Interviewer: The target is DNA polymerase III subunit chi from Haemophilus influenzae.

Target sequence: MAKTAQFYILTENCTLTVEEIACNLAASIWRSGKKVLISCESEAQALEIDERLWQRDPNEFVPHNLSGEATQYPTPIEISWLGKRNLQRRDLLINLQQEIPDFSHSFTQIIDFVPKDDALKTQARERYKQLRLQGWNLSTENVG

Starting minibinder: STAELLERAEVEVIRFREGGKPRVLIRATLEGKTLEFIVKHPPEAVVKKAVDYMKEQVVEEVKQ

Computed backbone of the complex, before any changes:
């Protein structure tokens, strides 16, 4: 199966945060029938994603949970952070970490971001090069 | 039929607090299968949708 990685480039006109975009994508991807892992850099970022998914649309239910939460229903969207992840298999990785996670090789689809800040853009370009060298099929799309 | 299974599914909604924050436990039971899911800080309309979702999921679990 071909491995694909899509980078969303936040343009200067973009009014959405990476966190907002990640939540919108996770909801859309789940509705298309895929299981999602959102991999955050920190617990604080994971908690922000969790709260945003609960509050984003008063008419929409998006089933999700943080890694490590007790549940007898494994939700289609898991939110993890460095050092904390359930082992359940998922279809698509939404990466919010500064470095590509080691477990990324077990996925066939990755979504990543190029933020506006120059230092963060440099980190994103390094992630892009790493994925290309690993043989991923890369694509980009502007947001904004 | 799926409609008959949906009618027989039992759902319990338990409101509680965790660390001072409101939570809603949704427990769906059908033919010996039980699924539980905790909803955090949602608008009330979302709780109703979560209940409907969990009914569908427990029916799917039984049909497997």
């Amino acid at each position: 199966m071909a491995k694909t990685a899509q980078f969303y480039i936040l343009t200067e006109n973009c009014t959405l945060t990476v966190e907002e975009i990640a939540c919108n994508l996770a909801a859309s991807i789940w509705r298309s029938g895929k299981k999602v892992l959102i991999s955050c850099e920190s617990e604080a970022q994971a908690l922000e994603i969790d709260e945003r998914l609960w509050q984003r649309d008063p008419n929409e239910f998006v089933p999700h949970n943080l890694s490590g939460e007790a549940t007898q229903y494994p939700t289609p969207i898991e939110i993890s952070w460095l050092g904390k992840r359930n082992l359940q298999r998922r279809d698509l990785l939404i990466n919010l970490q500064q470095e590509i996670p080691d477990f990324s090789h077990s996925f066939t689809q990755i979504i990543d971001f190029v933020p506006k800040d120059d230092a963060l853009k440099t980190q994103a370009r390094e992630r892009y090069k790493q994925l290309r060298l690993q043989g991923w099929n890369l694509s980009t799309e502007n947001v904004g | 039929s799926t409609a008959e299974l949906l009618e027989r599914a039992e759902v319990e909604v338990i409101r509680f607090r965790e660390g001072g924050k409101p939570r809603v436990l949704i427990r769906a039971t059908l033919e010996g299968k039980t699924l539980e899911f905790i909803v955090k800080h949602p608008p009330e309309a979302v709780v109703k949708k979560a209940v409907d979702y969990m009914k569908e999921q427990v029916v799917e679990e039984v049909k497997q």

Designer: All structures and outcomes here come from comparing computed models of the complex, not from measurement.

Interviewer: What happens with P43->Y and Y53->M in the binder?

Designer: That candidate scores below the starting sequence. In the binder's loop, tyrosine loses the proline's contact with target P58. On its second helix, methionine still meets target W30, F61 and P63, but gives up Y53's packing and hydrogen bond with target Y73. The binder shifts, and its M54 and Q57 leave that tyrosine too. The start remains the parent sequence.

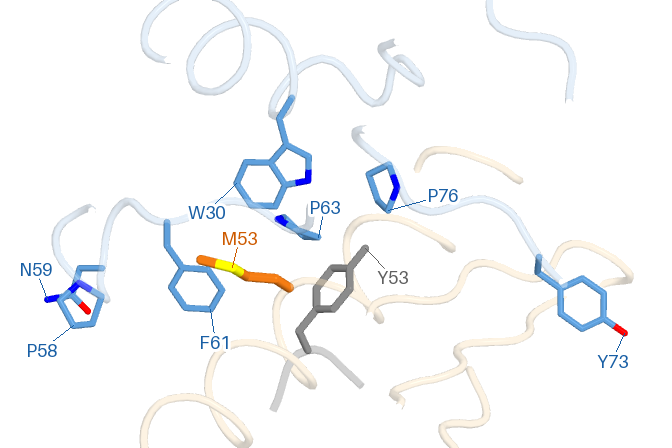
Y53->M, with the old side chain gray, the new one orange, and target residues including W30, F61, P63 and Y73 blue. Throughout, dashed lines are the polar contacts of just the one model drawn; the description keeps to bonds found in a majority of the models.

Interviewer: How about F37->V, P43->V and A50->I?

Designer: Binding is far less likely, by the model, and no reliable placement emerges. F37, on the binder's third strand, normally nestles among target W54, F61, H64 and T75. Valine may underfill that space, while isoleucine may crowd target F61 where the helix had alanine.

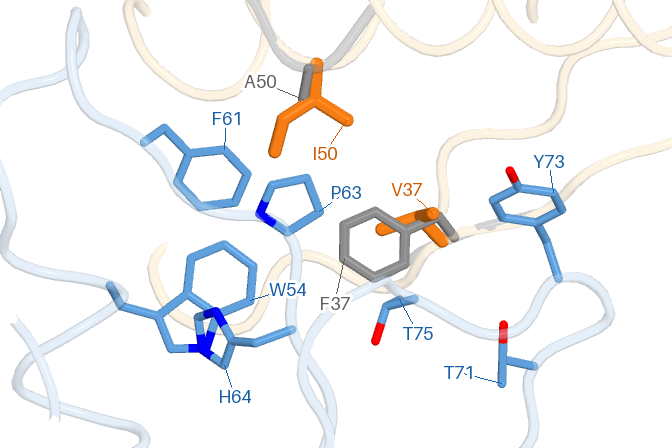
F37->V and A50->I, shown with target W54, F61, H64 and T75.

Interviewer: And K40->I with Y53->W?

Designer: The pair scores far below the parent sequence, with an uncertain pose. K40 in the binder's loop forms salt bridges with target D50 and E69, which isoleucine cannot do. Tryptophan at 53 is also bulkier than tyrosine and lacks its hydroxyl, so either mutation could be responsible.

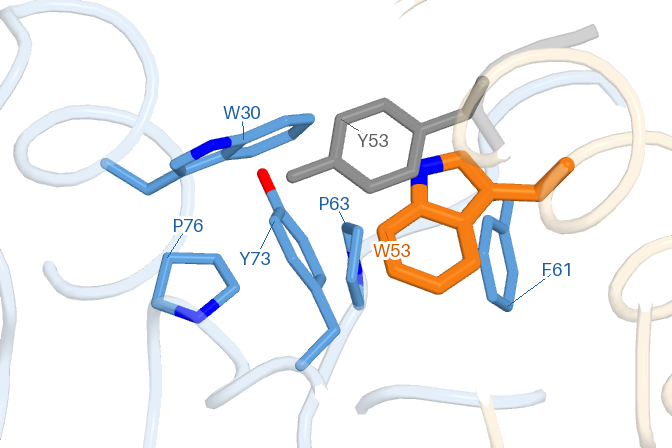
Y53->W, shown with target W30, F61, P63 and Y73.

Interviewer: What do E36->S, K40->H, P43->L and K49->M do together?

Designer: They make binding much less likely, by the model, which cannot settle where the binder sits. Histidine is mostly neutral, so it probably replaces K40's charge poorly. Methionine cannot reproduce the hydrogen bond from K49, on the binder's helix, to the backbone of target N59.

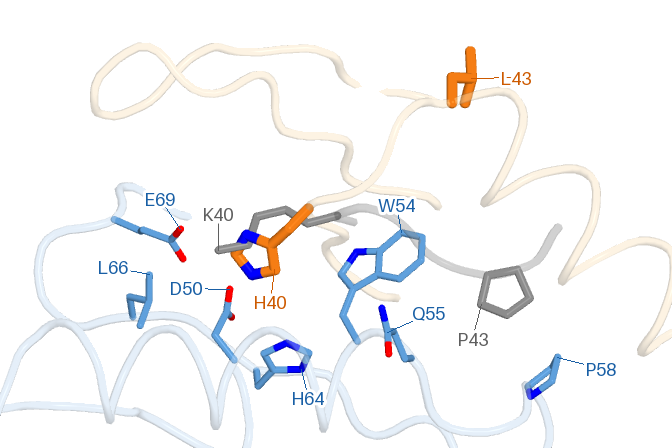
K40->H and P43->L, shown with target D50, W54, P58 and E69.

Interviewer: What about E36->N, V39->M, K40->M and P43->I?

Designer: This candidate also lands far below the parent sequence, without a trustworthy pose. Binder E36 pairs with target T71, Q72 and Y73 through backbone hydrogen bonds, and binder V39 leans on target W54. The replacements might disturb that strand, and methionine at 40 keeps lysine's long shape but removes its charge.

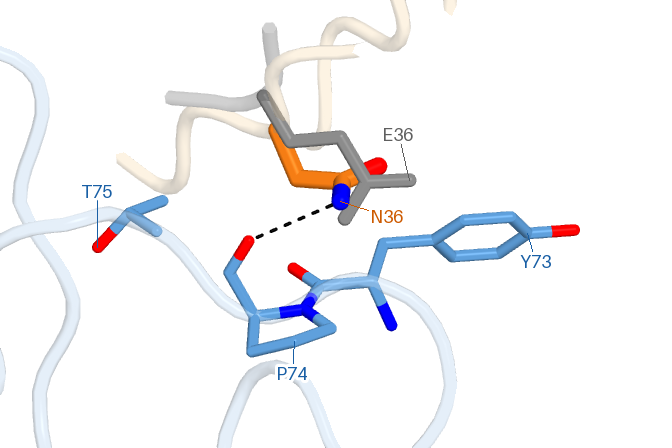
E36->N with target Y73, P74 and T75, the parent binder overlaid on the candidate's pose.

Interviewer: Suppose the mutations are I38->W, P42->I and Y53->L.

Designer: Then the design is far less likely to bind, by the model, and its placement is unresolved. Binder I38 only grazes target W54, and P42 has no lasting contact, so their replacements might act through the binder's own shape. Leucine removes the ring and hydroxyl that binder Y53 presents to the target's aromatic patch.

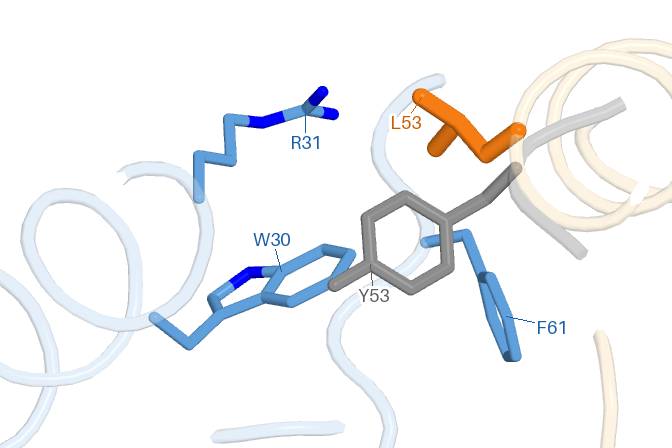
Y53->L with target W30, R31 and F61, the parent binder overlaid on the candidate's pose.

Interviewer: How do F37->K, A50->E and Q57->I fare?

Designer: They score far below the parent sequence, leaving no dependable structure to inspect. Binder F37 and A50 both lie against target F61, and burying charges on that nonpolar surface is probably costly. Isoleucine also changes a helix position that touches target Y73.

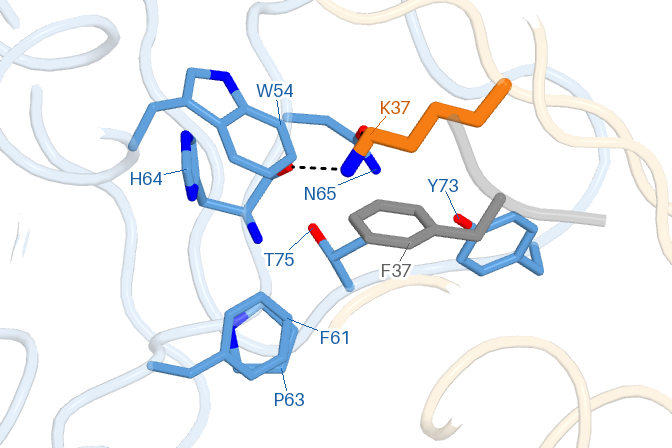
F37->K, shown with target W54, F61, H64 and T75.

Interviewer: What about an aromatic set, V39->F, K40->Y, K49->Y and Y53->F?

Designer: By the model, binding becomes much less likely, and the pose is unclear. The set removes the groups behind binder K40's salt bridges and the hydrogen bonds from binder K49 and Y53. Extra rings apparently do not compensate, though the individual effects cannot be separated.

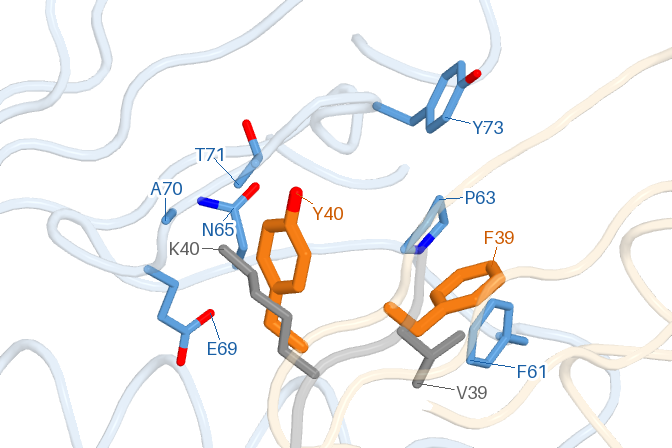
K40->Y and V39->F with target F61, E69 and Y73, the parent binder overlaid on the candidate's pose.

Interviewer: And F37->Y, I38->V and V46->L?

Designer: This candidate scores above the parent sequence and replaces it. Tyrosine at 37 keeps a ring against target W54, F61 and T75 and adds a hydrogen bond to the backbone of target H64. On the helix, leucine at 46 keeps target F61 and trades P58 and E60 for W54. Both may improve the fit, even though binder K49 loses its hydrogen bond. Position 38 still just brushes target W54.

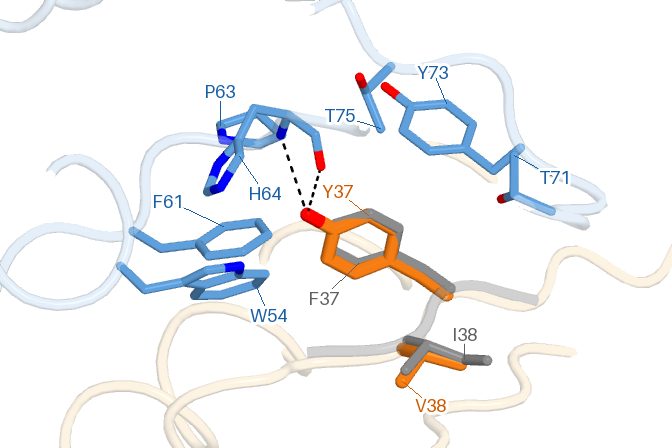
F37->Y and I38->V, shown with target W54, F61, H64 and T75.

Interviewer: From there, what do A50->Y and Q57->S do?

Designer: They probably score below the parent sequence, so neither is kept. Tyrosine at 50 reaches beyond target F61 to W54 and P63, but binder Y37 loses touch with F61. The short serine hardly reaches target Y73, which loses its hydrogen bonds from binder positions 57 and 53. The added bulk may come at its neighbors' expense.

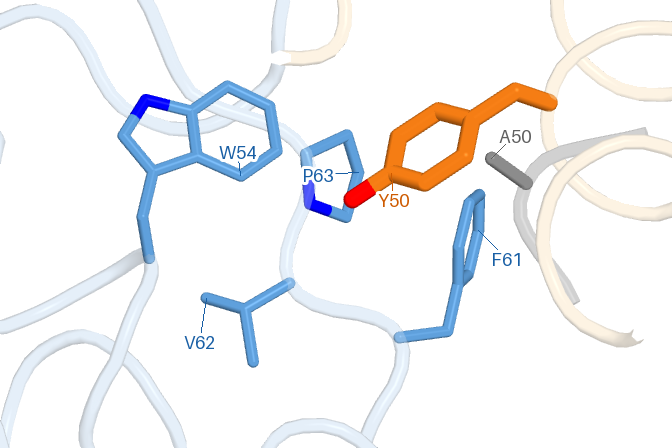
A50->Y, shown with target W54, F61, V62 and P63.

Interviewer: What happens with R15->D and Y37->F?

Designer: Binding is less likely, by the model, and the parent sequence stands. Phenylalanine retains much of the packing but cannot hydrogen bond to the backbone of target H64. That supports a role for the hydroxyl, although position 15, which has no stable target contact, reverses charge at the same time.

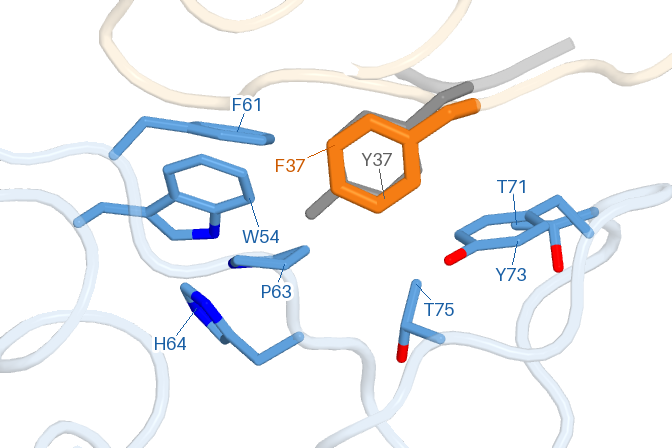
Y37->F, shown with target W54, F61, P63 and H64.

Interviewer: How about V13->Y with K49->N?

Designer: The pair scores above the parent sequence, and both carry forward. Lysine at 49 rests against target N59 and F61, while the shorter asparagine keeps F61 and hydrogen bonds to the backbone of target P58. Binder A45 now touches P58 too, though binder Y53 loses its hydrogen bond. A closer fit to this target loop may explain the gain. The contacts reveal no role for position 13, on the binder's first strand.

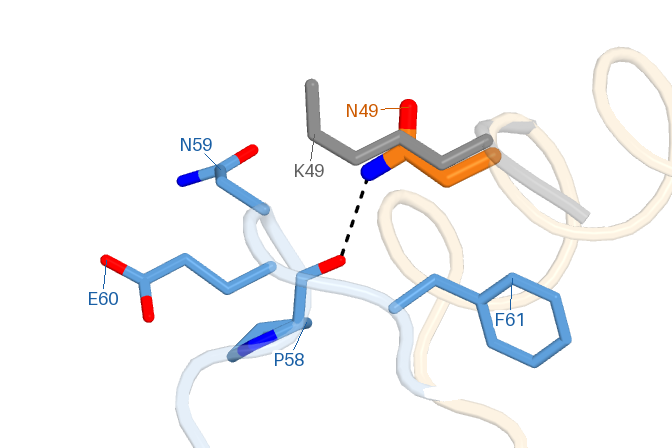
K49->N, shown with target P58, N59, E60 and F61.

Interviewer: What comes of R17->E, H41->R, P43->V and A45->K?

Designer: The candidate is more likely to bind, by the model, and becomes the parent sequence. In the binder's loop, histidine at 41 hydrogen bonds to target E51. Arginine instead bonds to target Q55 and the backbone of W54 and R56, which suits its long reach and hydrogen bond donors. Valine at 43 maintains contact with target P58, and lysine at 45 extends from P58 to N59. Position 17 stays off the interface, and no single mutation can take the credit.

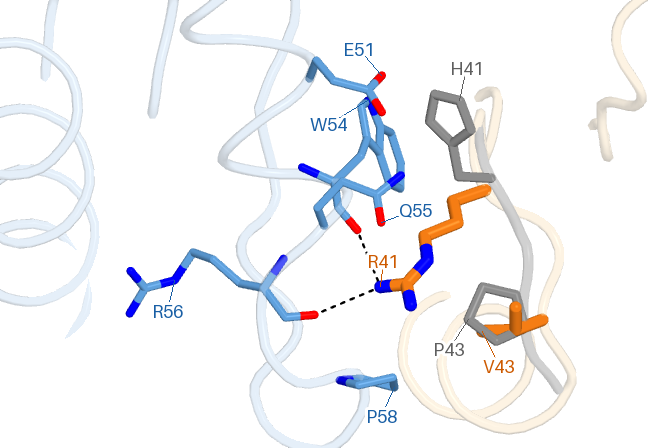
H41->R and P43->V, shown with target E51, W54, Q55, R56 and P58.

Interviewer: And A9->V, R41->N, K45->V and N49->G?

Designer: They score about level with the parent sequence, which stays. Asparagine at 41 keeps the hydrogen bonds to target W54 and Q55 but not R56, and valine at 45 still meets target P58 and N59. Glycine loses the bond to target P58, while position 9 makes no lasting contact. New backbone hydrogen bonds between the binder's third strand and target Y73 may offset the losses.

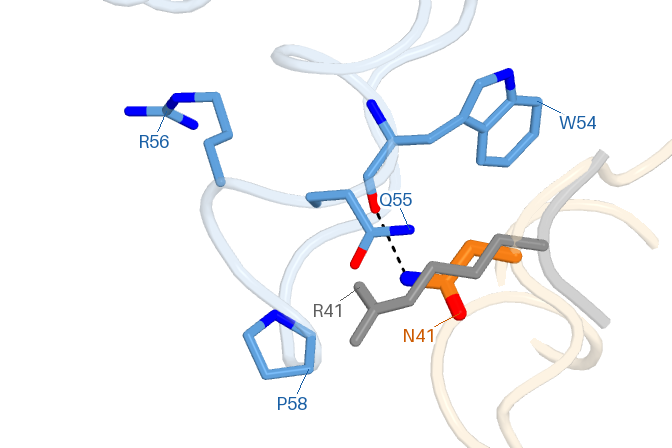
R41->N, shown with target W54, Q55, R56 and P58.

Interviewer: Which design comes out best overall?

Designer: The one carrying V13->Y, R17->E, F37->Y, I38->V, H41->R, P43->V, A45->K, V46->L and K49->N. It scores far above the start, and its interface is predicted with confidence.

Final sequence: STAELLERAEVEYIRFEEGGKPRVLIRATLEGKTLEYVVKRPVEKLVKNAVDYMKEQVVEEVKQ

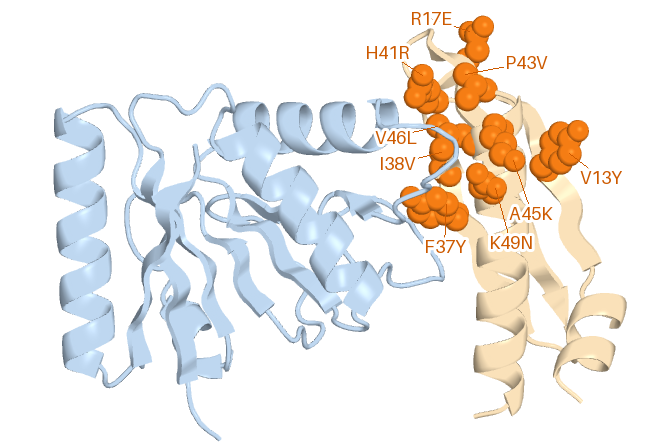
The whole final complex, with the target pale blue, the binder pale orange, and side chains that differ from the start as orange spheres.

Interviewer: So what does this target want from a binder?

Designer: The predictions favor aromatic and nonpolar cover for target W54, F61 and Y73, secured by polar contacts. On the binder, that means tyrosine at 37, which both packs and bonds to the target backbone, and tyrosine at 53, spanning target W30, F61, P63 and Y73. Binder L35, V39, L46, M54, Q57 and a small A50 fill in around them, while the backbone at 36 holds the strand alongside the target.

At the edges, they favor lysine at 40 facing target D50 and E69, and a hydrogen bond donor such as arginine or asparagine at 41. Binder positions 45 and 49 look more tolerant, with lysine and asparagine in the best design.

They disfavor replacing binder K40 or Y53, putting a small or charged residue at 37, and adding charge or probably bulk at 50. Each of those mutations comes with others, so these cautions are inferences from patterns across candidates.